# Changing a minibinder against a bacterial SCP2 domain

A glycine, the only amino acid without a side chain, sat among bulky helical residues at the binding site of the target, a bacterial SCP2 sterol-binding domain-containing protein. All structures and binding outcomes here were predicted by computation, not measured.

Target sequence: MSTPKDIFETRIANKTANADLQKKINAVFRFDLSGPQGGTWIVDFKPGTAGVRQAPEQAQCTVGLTDTDFLAMLDGQMDPTRAFMSGKIKVTGEMMLAMKLGQLFQ

Starting 94-residue minibinder: SKKRKEAIAFLLFFIYMIISHYVKNYKKKAKKENGKKVTKKELKKEVIKELDELERLLLRNKKTREEAKEAVKFYKENADELVDFLYDGDDDDD

Predicted complex (target, then binder):
Amino acid sequence: MSTPKDIFETRIANKTANADLQKKINAVFRFDLSGPQGGTWIVDFKPGTAGVRQAPEQAQCTVGLTDTDFLAMLDGQMDPTRAFMSGKIKVTGEMMLAMKLGQLFQ
Amino acid sequence: SKKRKEAIAFLLFFIYMIISHYVKNYKKKAKKENGKKVTKKELKKEVIKELDELERLLLRNKKTREEAKEAVKFYKENADELVDFLYDGDDDDD
């Protein structure tokens, strides 16, 4: 029953408030979600500006995916192969940031 | 090239999600069967083992073979950081 908006504003926002994660990640991510519950979210792990906001800002690492794929990956029990076989997931950014992106789905 | 860099970034994210799922299940099994918390050293060994297995499967695709090699090499070179994320991640969700 959770929506992407709910997930960003609670679970992910809580992660951005974690000082240890801010130090380890120290970067800004952009999520472009398609679908009826889609939107653009900025996930900011930089100390001083950390937080989640729904805005079309540029980011160091950007991921595009459907709202349903986003929710499936956040479940923690989803089949990653099925999600990635959809062919709709696009990731851009430096290799270290692409690695750190996965932490958000823990 | 741009297309190559995007393929590598996608593979890094893809591999992370598979390894994360594997590690989560591994930790649950170890806790249930032995009552012990997995050490970082033990977890690193399991991560390297799974990375090798996944690399073998990914190399079957000739068109993305080199990108897969580079993505796995990156994770092996940064294995301590990868393990740090995977080791600490369980405390956040459970």

That glycine, target Gly102, lay against the binder's first helix, while the binder's third helix covered target Met95, Met96, Met99 and two lysines. Each mutant was made from the working design, the best so far, and compared with it.

## 1. p.Asp93Ser

Binder Asp93, at the end of helix 3, had no lasting contact with the target. The predicted binding outlook for p.Asp93Ser was neutral, and the change was not kept. Serine found no partner either, so the lost charge was probably too remote to matter.

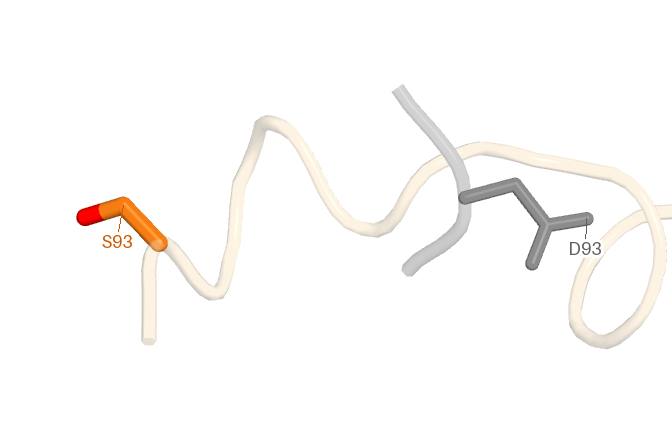
The p.Asp93Ser site, with the old binder overlaid on the new pose, the old side chain gray and the new orange; target residues, blue elsewhere, are too distant to appear. Each close-up shows one of several predicted models, with close polar atoms joined by dashes; only those that persist from model to model count as bonds in the text.

## 2. p.Ala9Trp

Binder Ala9, in helix 1, rested against target Val91. The mutant was predicted to stick far worse than the working design and was dropped. It could not be placed reliably on the target. A space suited to a methyl group probably had no room for an indole.

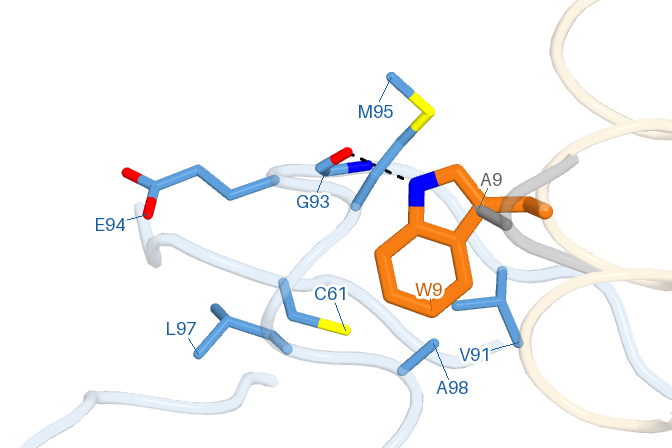
The p.Ala9Trp change with target Val91, Gly93, Met95 and Ala98.

## 3. p.Phe13Tyr

Binder Phe13, in helix 1, nestled among target Met73, Phe84, Val91, Leu101, Gly102 and Phe105. In the predictions, the mutant underperformed the working design by a wide margin and was discarded. No dependable binding arrangement emerged. Tyrosine added only a hydroxyl, suggesting that this greasy pocket lacked the space or a hydrogen-bond partner for it.

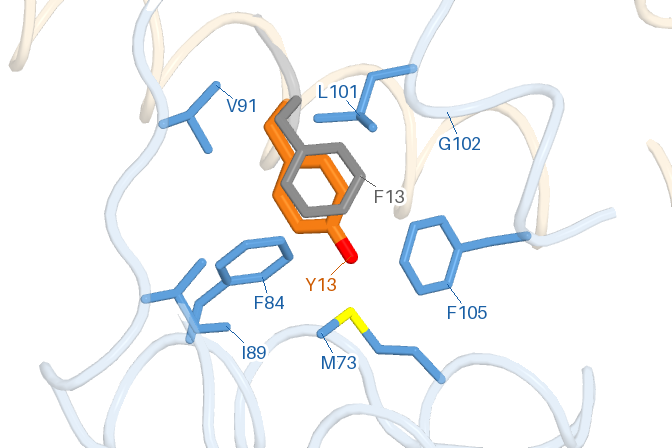
The p.Phe13Tyr mutant overlaid on the earlier pose, with target Met73, Phe84, Val91, Leu101 and Phe105.

## 4. p.Ile8Leu

Binder Ile8, in helix 1, leaned on target Met95. For predicted binding, p.Ile8Leu was a step backward, so isoleucine stayed. Leucine still touched Met95, leaving the loss unexplained by contacts, although its different branching may have fitted less well.

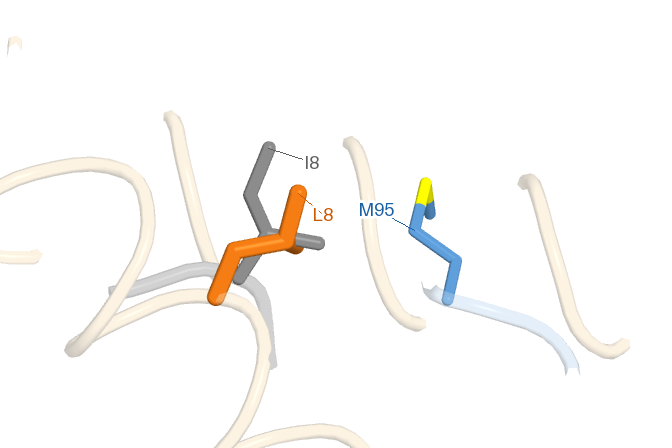
The p.Ile8Leu change beside target Met95.

## 5. p.Glu6Leu

Binder Glu6, early in helix 1, lay against Thr92 on a target strand. The computed binding outlook was strongly negative, and glutamate was retained. The mutant's position on the target was uncertain. This polar edge of the site, near target Lys90, may have suited an acid better than a hydrocarbon.

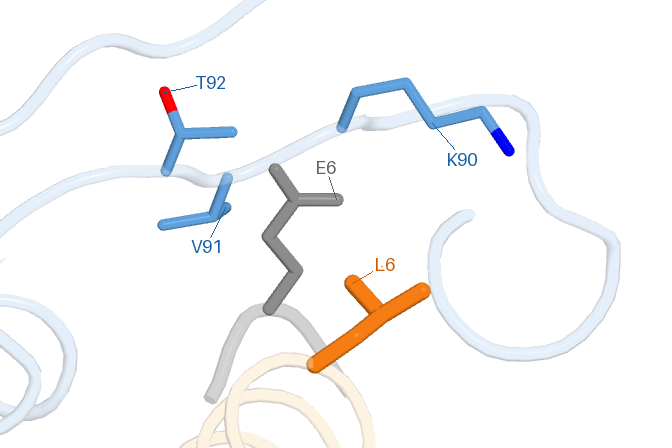
The p.Glu6Leu change with target Lys90, Val91 and Thr92.

## 6. p.Tyr16Trp

Binder Tyr16, in helix 1, covered target Gly102, Gln103 and Gln106, hydrogen-bonding to the last. The mutant was expected to hold the target much more weakly than the working design and was set aside. It gave no trustworthy complex. The larger ring system probably could not settle over the glycine as tyrosine had.

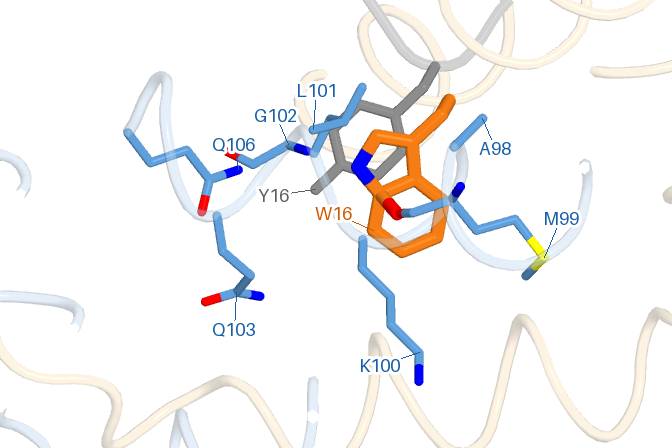
The p.Tyr16Trp change with target Met99, Gly102, Gln103 and Gln106.

## 7. p.Glu81Arg

Binder Glu81, in helix 3, touched target Met96 and Met99 and formed a salt bridge with Lys100. The mutant fell far short of the working design in predicted binding and was not kept. Its contacts could not be assigned, but repulsion between arginine and target Lys100 was a plausible cause.

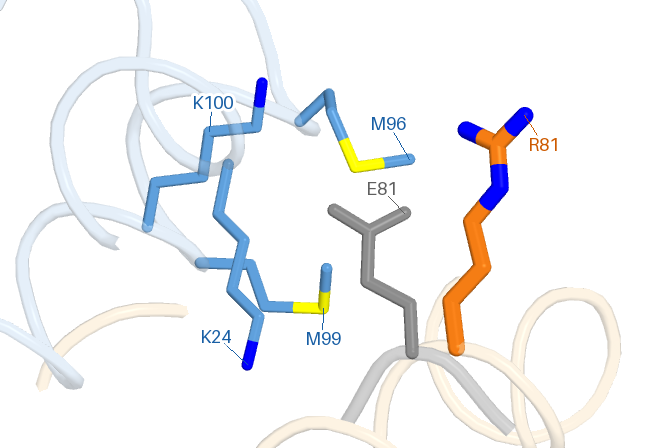
The p.Glu81Arg change with target Lys24, Met96, Met99 and Lys100.

## 8. p.Leu82Ala

Binder Leu82, in helix 3, only grazed target Met99. In modelled binding, p.Leu82Ala was an improvement, and this mutant became the working design.

Alanine also just brushed Met99, but other contacts shifted. Binder Leu12 and Asn78 gained contact with that methionine while Glu81 lost it, and binder Met17 reached target Gly102. Removing bulk may have let both helices settle more snugly on the target.

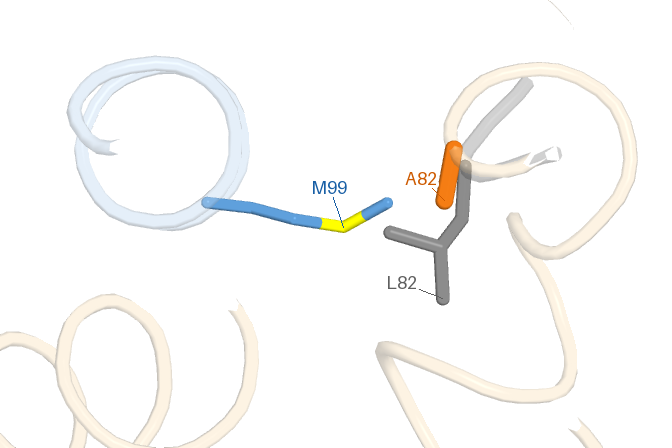
The p.Leu82Ala change beside target Met99.

## 9. p.Phe13Leu and p.Asp88Glu

Binder Phe13 now touched target Phe84, Ile89, Val91, Leu101, Gly102 and Phe105. Binder Asp88, in helix 3, paired with target Lys24 while lying near the like-charged Asp20. The pair's predicted binding outlook was sharply negative, and neither change was kept.

No reliable complex emerged. Leucine may have underfilled the pocket, or the longer acid may have upset the charge pairing; the two effects could not be separated.

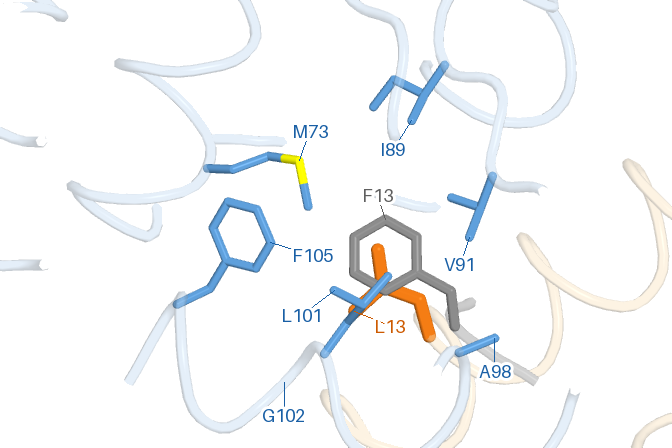
The p.Phe13Leu change with target Met73, Ile89, Val91, Leu101 and Phe105.

## 10. p.Phe74Val

Binder Phe74, in helix 3, spanned target Met95, Met96 and Met99. The mutant was predicted to stick far less well than the working design and was rejected. Its placement remained unresolved. Methionines pack well against aromatic rings, and valine was probably too short to cover all three.

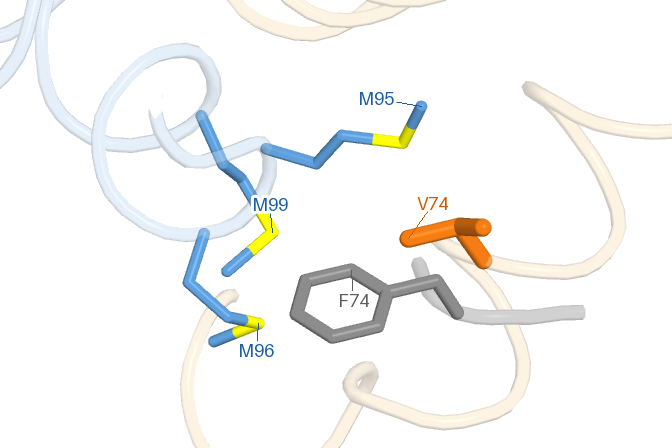
The p.Phe74Val change with target Met95, Met96 and Met99.

## 11. p.Glu6Arg and p.Glu81Arg

Binder Glu6 touched target Thr92, and binder Glu81 lay against target Lys100 in a salt bridge. The double mutant greatly underperformed the working design in the predictions and was dropped. It had no well-defined bound position. Both changes put positive charge near target lysines, but p.Glu81Arg had already been costly alone, so the share of p.Glu6Arg was unknown.

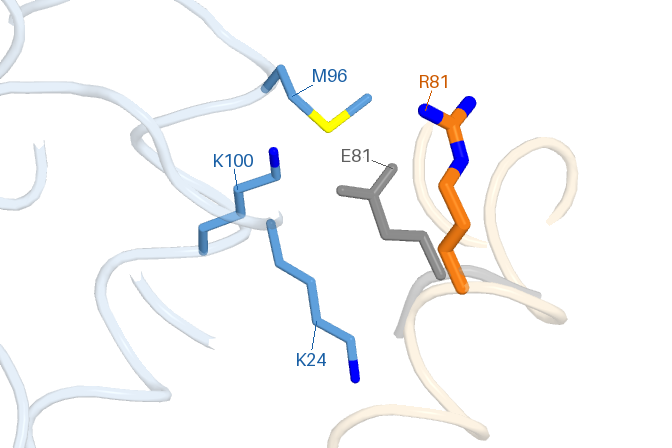
The p.Glu81Arg change, with the mutant overlaid on the earlier pose, beside target Lys24, Met96 and Lys100.

## 12. p.Phe10Leu

Binder Phe10, in helix 1, pressed against target Phe84 and the loop residue Ile89. In terms of predicted binding, p.Phe10Leu was a gain, and it joined p.Leu82Ala in the working design.

Leucine kept both contacts, and binder Glu6 gained a salt bridge with target Lys90. The smaller hydrophobic side chain may have let this end of the helix sit better against the strand.

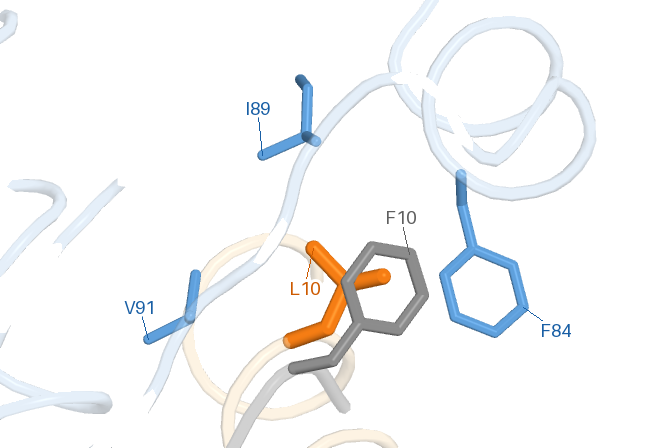
The p.Phe10Leu change with target Phe84, Ile89 and Val91.

## 13. p.Met17Gly and p.Val23Leu

In binder helix 1, Met17 touched target Gly102 and Phe105, while Val23 had no consistent target partner. The computed binding outlook was strongly negative, and both changes were discarded.

Neither new residue held a target contact. Binder Leu12 also lost target Ala98, and binder Asn78 lost target Met99. Glycine plausibly left a gap and loosened the helix, though a contribution from p.Val23Leu could not be excluded.

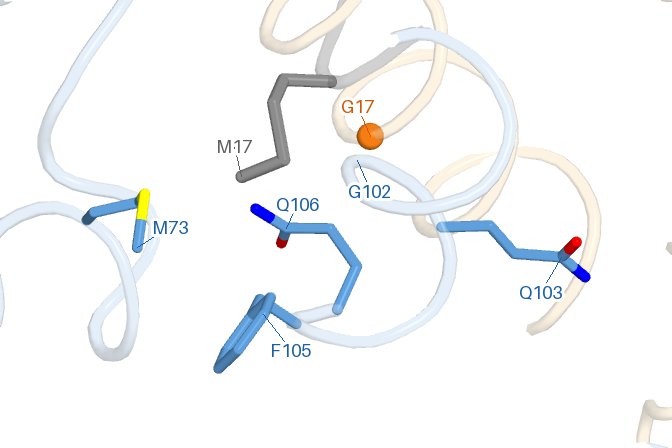
The p.Met17Gly change with target Met73, Gly102 and Phe105.

## 14. p.Phe13Val and p.Glu70Leu

Binder Phe13 sat among target Met73, Val91, Leu101, Gly102 and Phe105, while binder Glu70, in helix 3, skimmed target Met95. The mutant was expected to bind far worse than the working design and was not adopted. Its interface could not be established. Valine probably left much of the pocket empty, although its effect was not isolated from that of p.Glu70Leu.

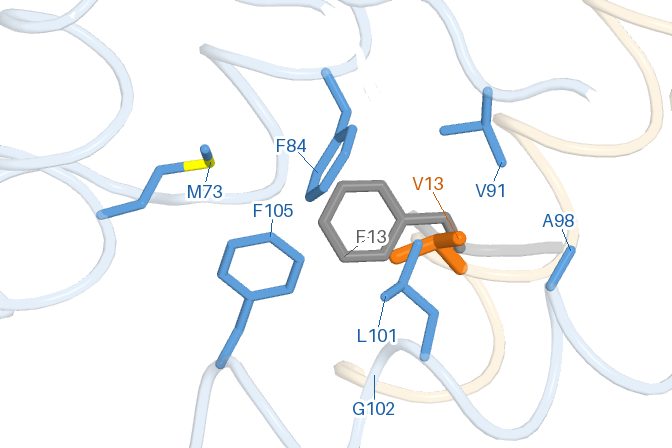
The p.Phe13Val change with target Met73, Phe84, Val91, Leu101 and Phe105.

## 15. p.Glu81Asp and p.Phe85Leu

In helix 3, binder Glu81 touched target Met96 and formed a salt bridge with Lys100. Binder Phe85 contacted target Leu21, Lys24, Ile25, Lys100 and Gln103. The mutant outperformed the working design in predicted binding, and both changes were carried forward.

Asp81 lost the salt bridge and only brushed target Met96, Met99 and Lys100. Leu85 retained target Lys24, Lys100 and Gln103, and binder Asp84 gained a backbone hydrogen bond with target Lys24. The smaller side chains may have eased helix 3 toward that lysine while preserving negative charge, but neither change could be credited alone.

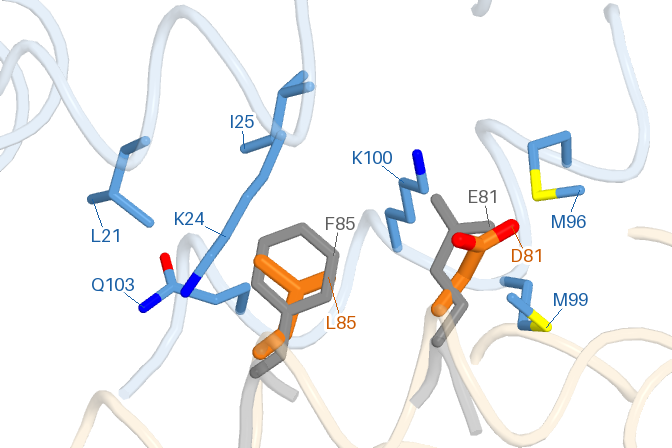
The p.Phe85Leu and p.Glu81Asp changes with target Leu21, Lys24, Ile25, Met96, Lys100 and Gln103.

## 16. p.His21Arg

Binder His21, in helix 1, made no persistent target contact. For predicted binding, p.His21Arg was neither a gain nor a loss, so histidine stayed. Arginine reached target Pro80, but a flexible side chain touching the rim probably added little.

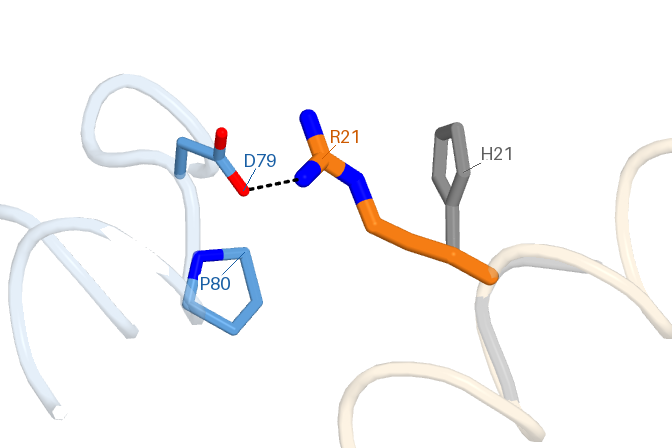
The p.His21Arg change with target Asp79 and Pro80.

## The final design and what the target favored

Mutant 15 was the best overall, carrying p.Phe10Leu, p.Glu81Asp, p.Leu82Ala and p.Phe85Leu. It was predicted to bind far better than the starting design, with a confidently modelled interface.

Final sequence: SKKRKEAIALLLFFIYMIISHYVKNYKKKAKKENGKKVTKKELKKEVIKELDELERLLLRNKKTREEAKEAVKFYKENADDAVDLLYDGDDDDD

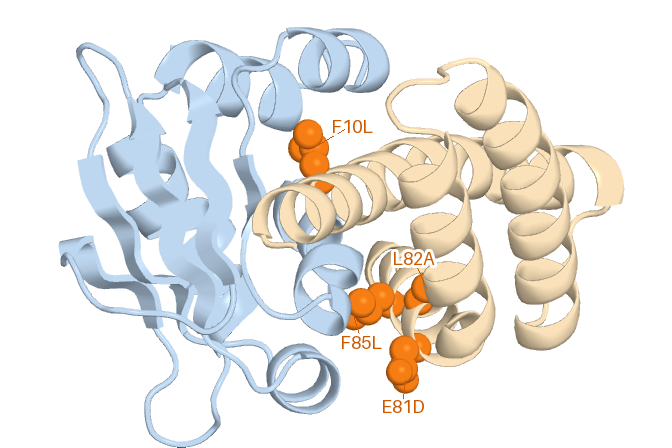
The final complex, with the target pale blue, the binder pale orange and side chains that differ from the start shown as orange spheres.

The predictions favored a closely fitted hydrophobic face on binder helix 1: phenylalanine at 13 in the pocket beside target Gly102, a small residue at 9, isoleucine at 8, leucine at 10, tyrosine at 16 and probably methionine at 17. On helix 3, they favored an aromatic ring at 74 across the target's methionine patch, alanine at 82, and leucine at 85 together with aspartate at 81.

Around that core, the favored design placed acids at binder positions 6, 81 and 88, near target Lys90, Lys100 and Lys24 respectively, though 81 did not need a direct salt bridge. The predictions argued against positive charge at 81, leucine at 6, tryptophan at 9 or 16, a hydroxyl at 13 and a short side chain at 74. Mutants that shrank 13 or 17 also fared poorly, each alongside a second change. Every predicted gain came from trimming side chains around the core while leaving its aromatic anchors intact.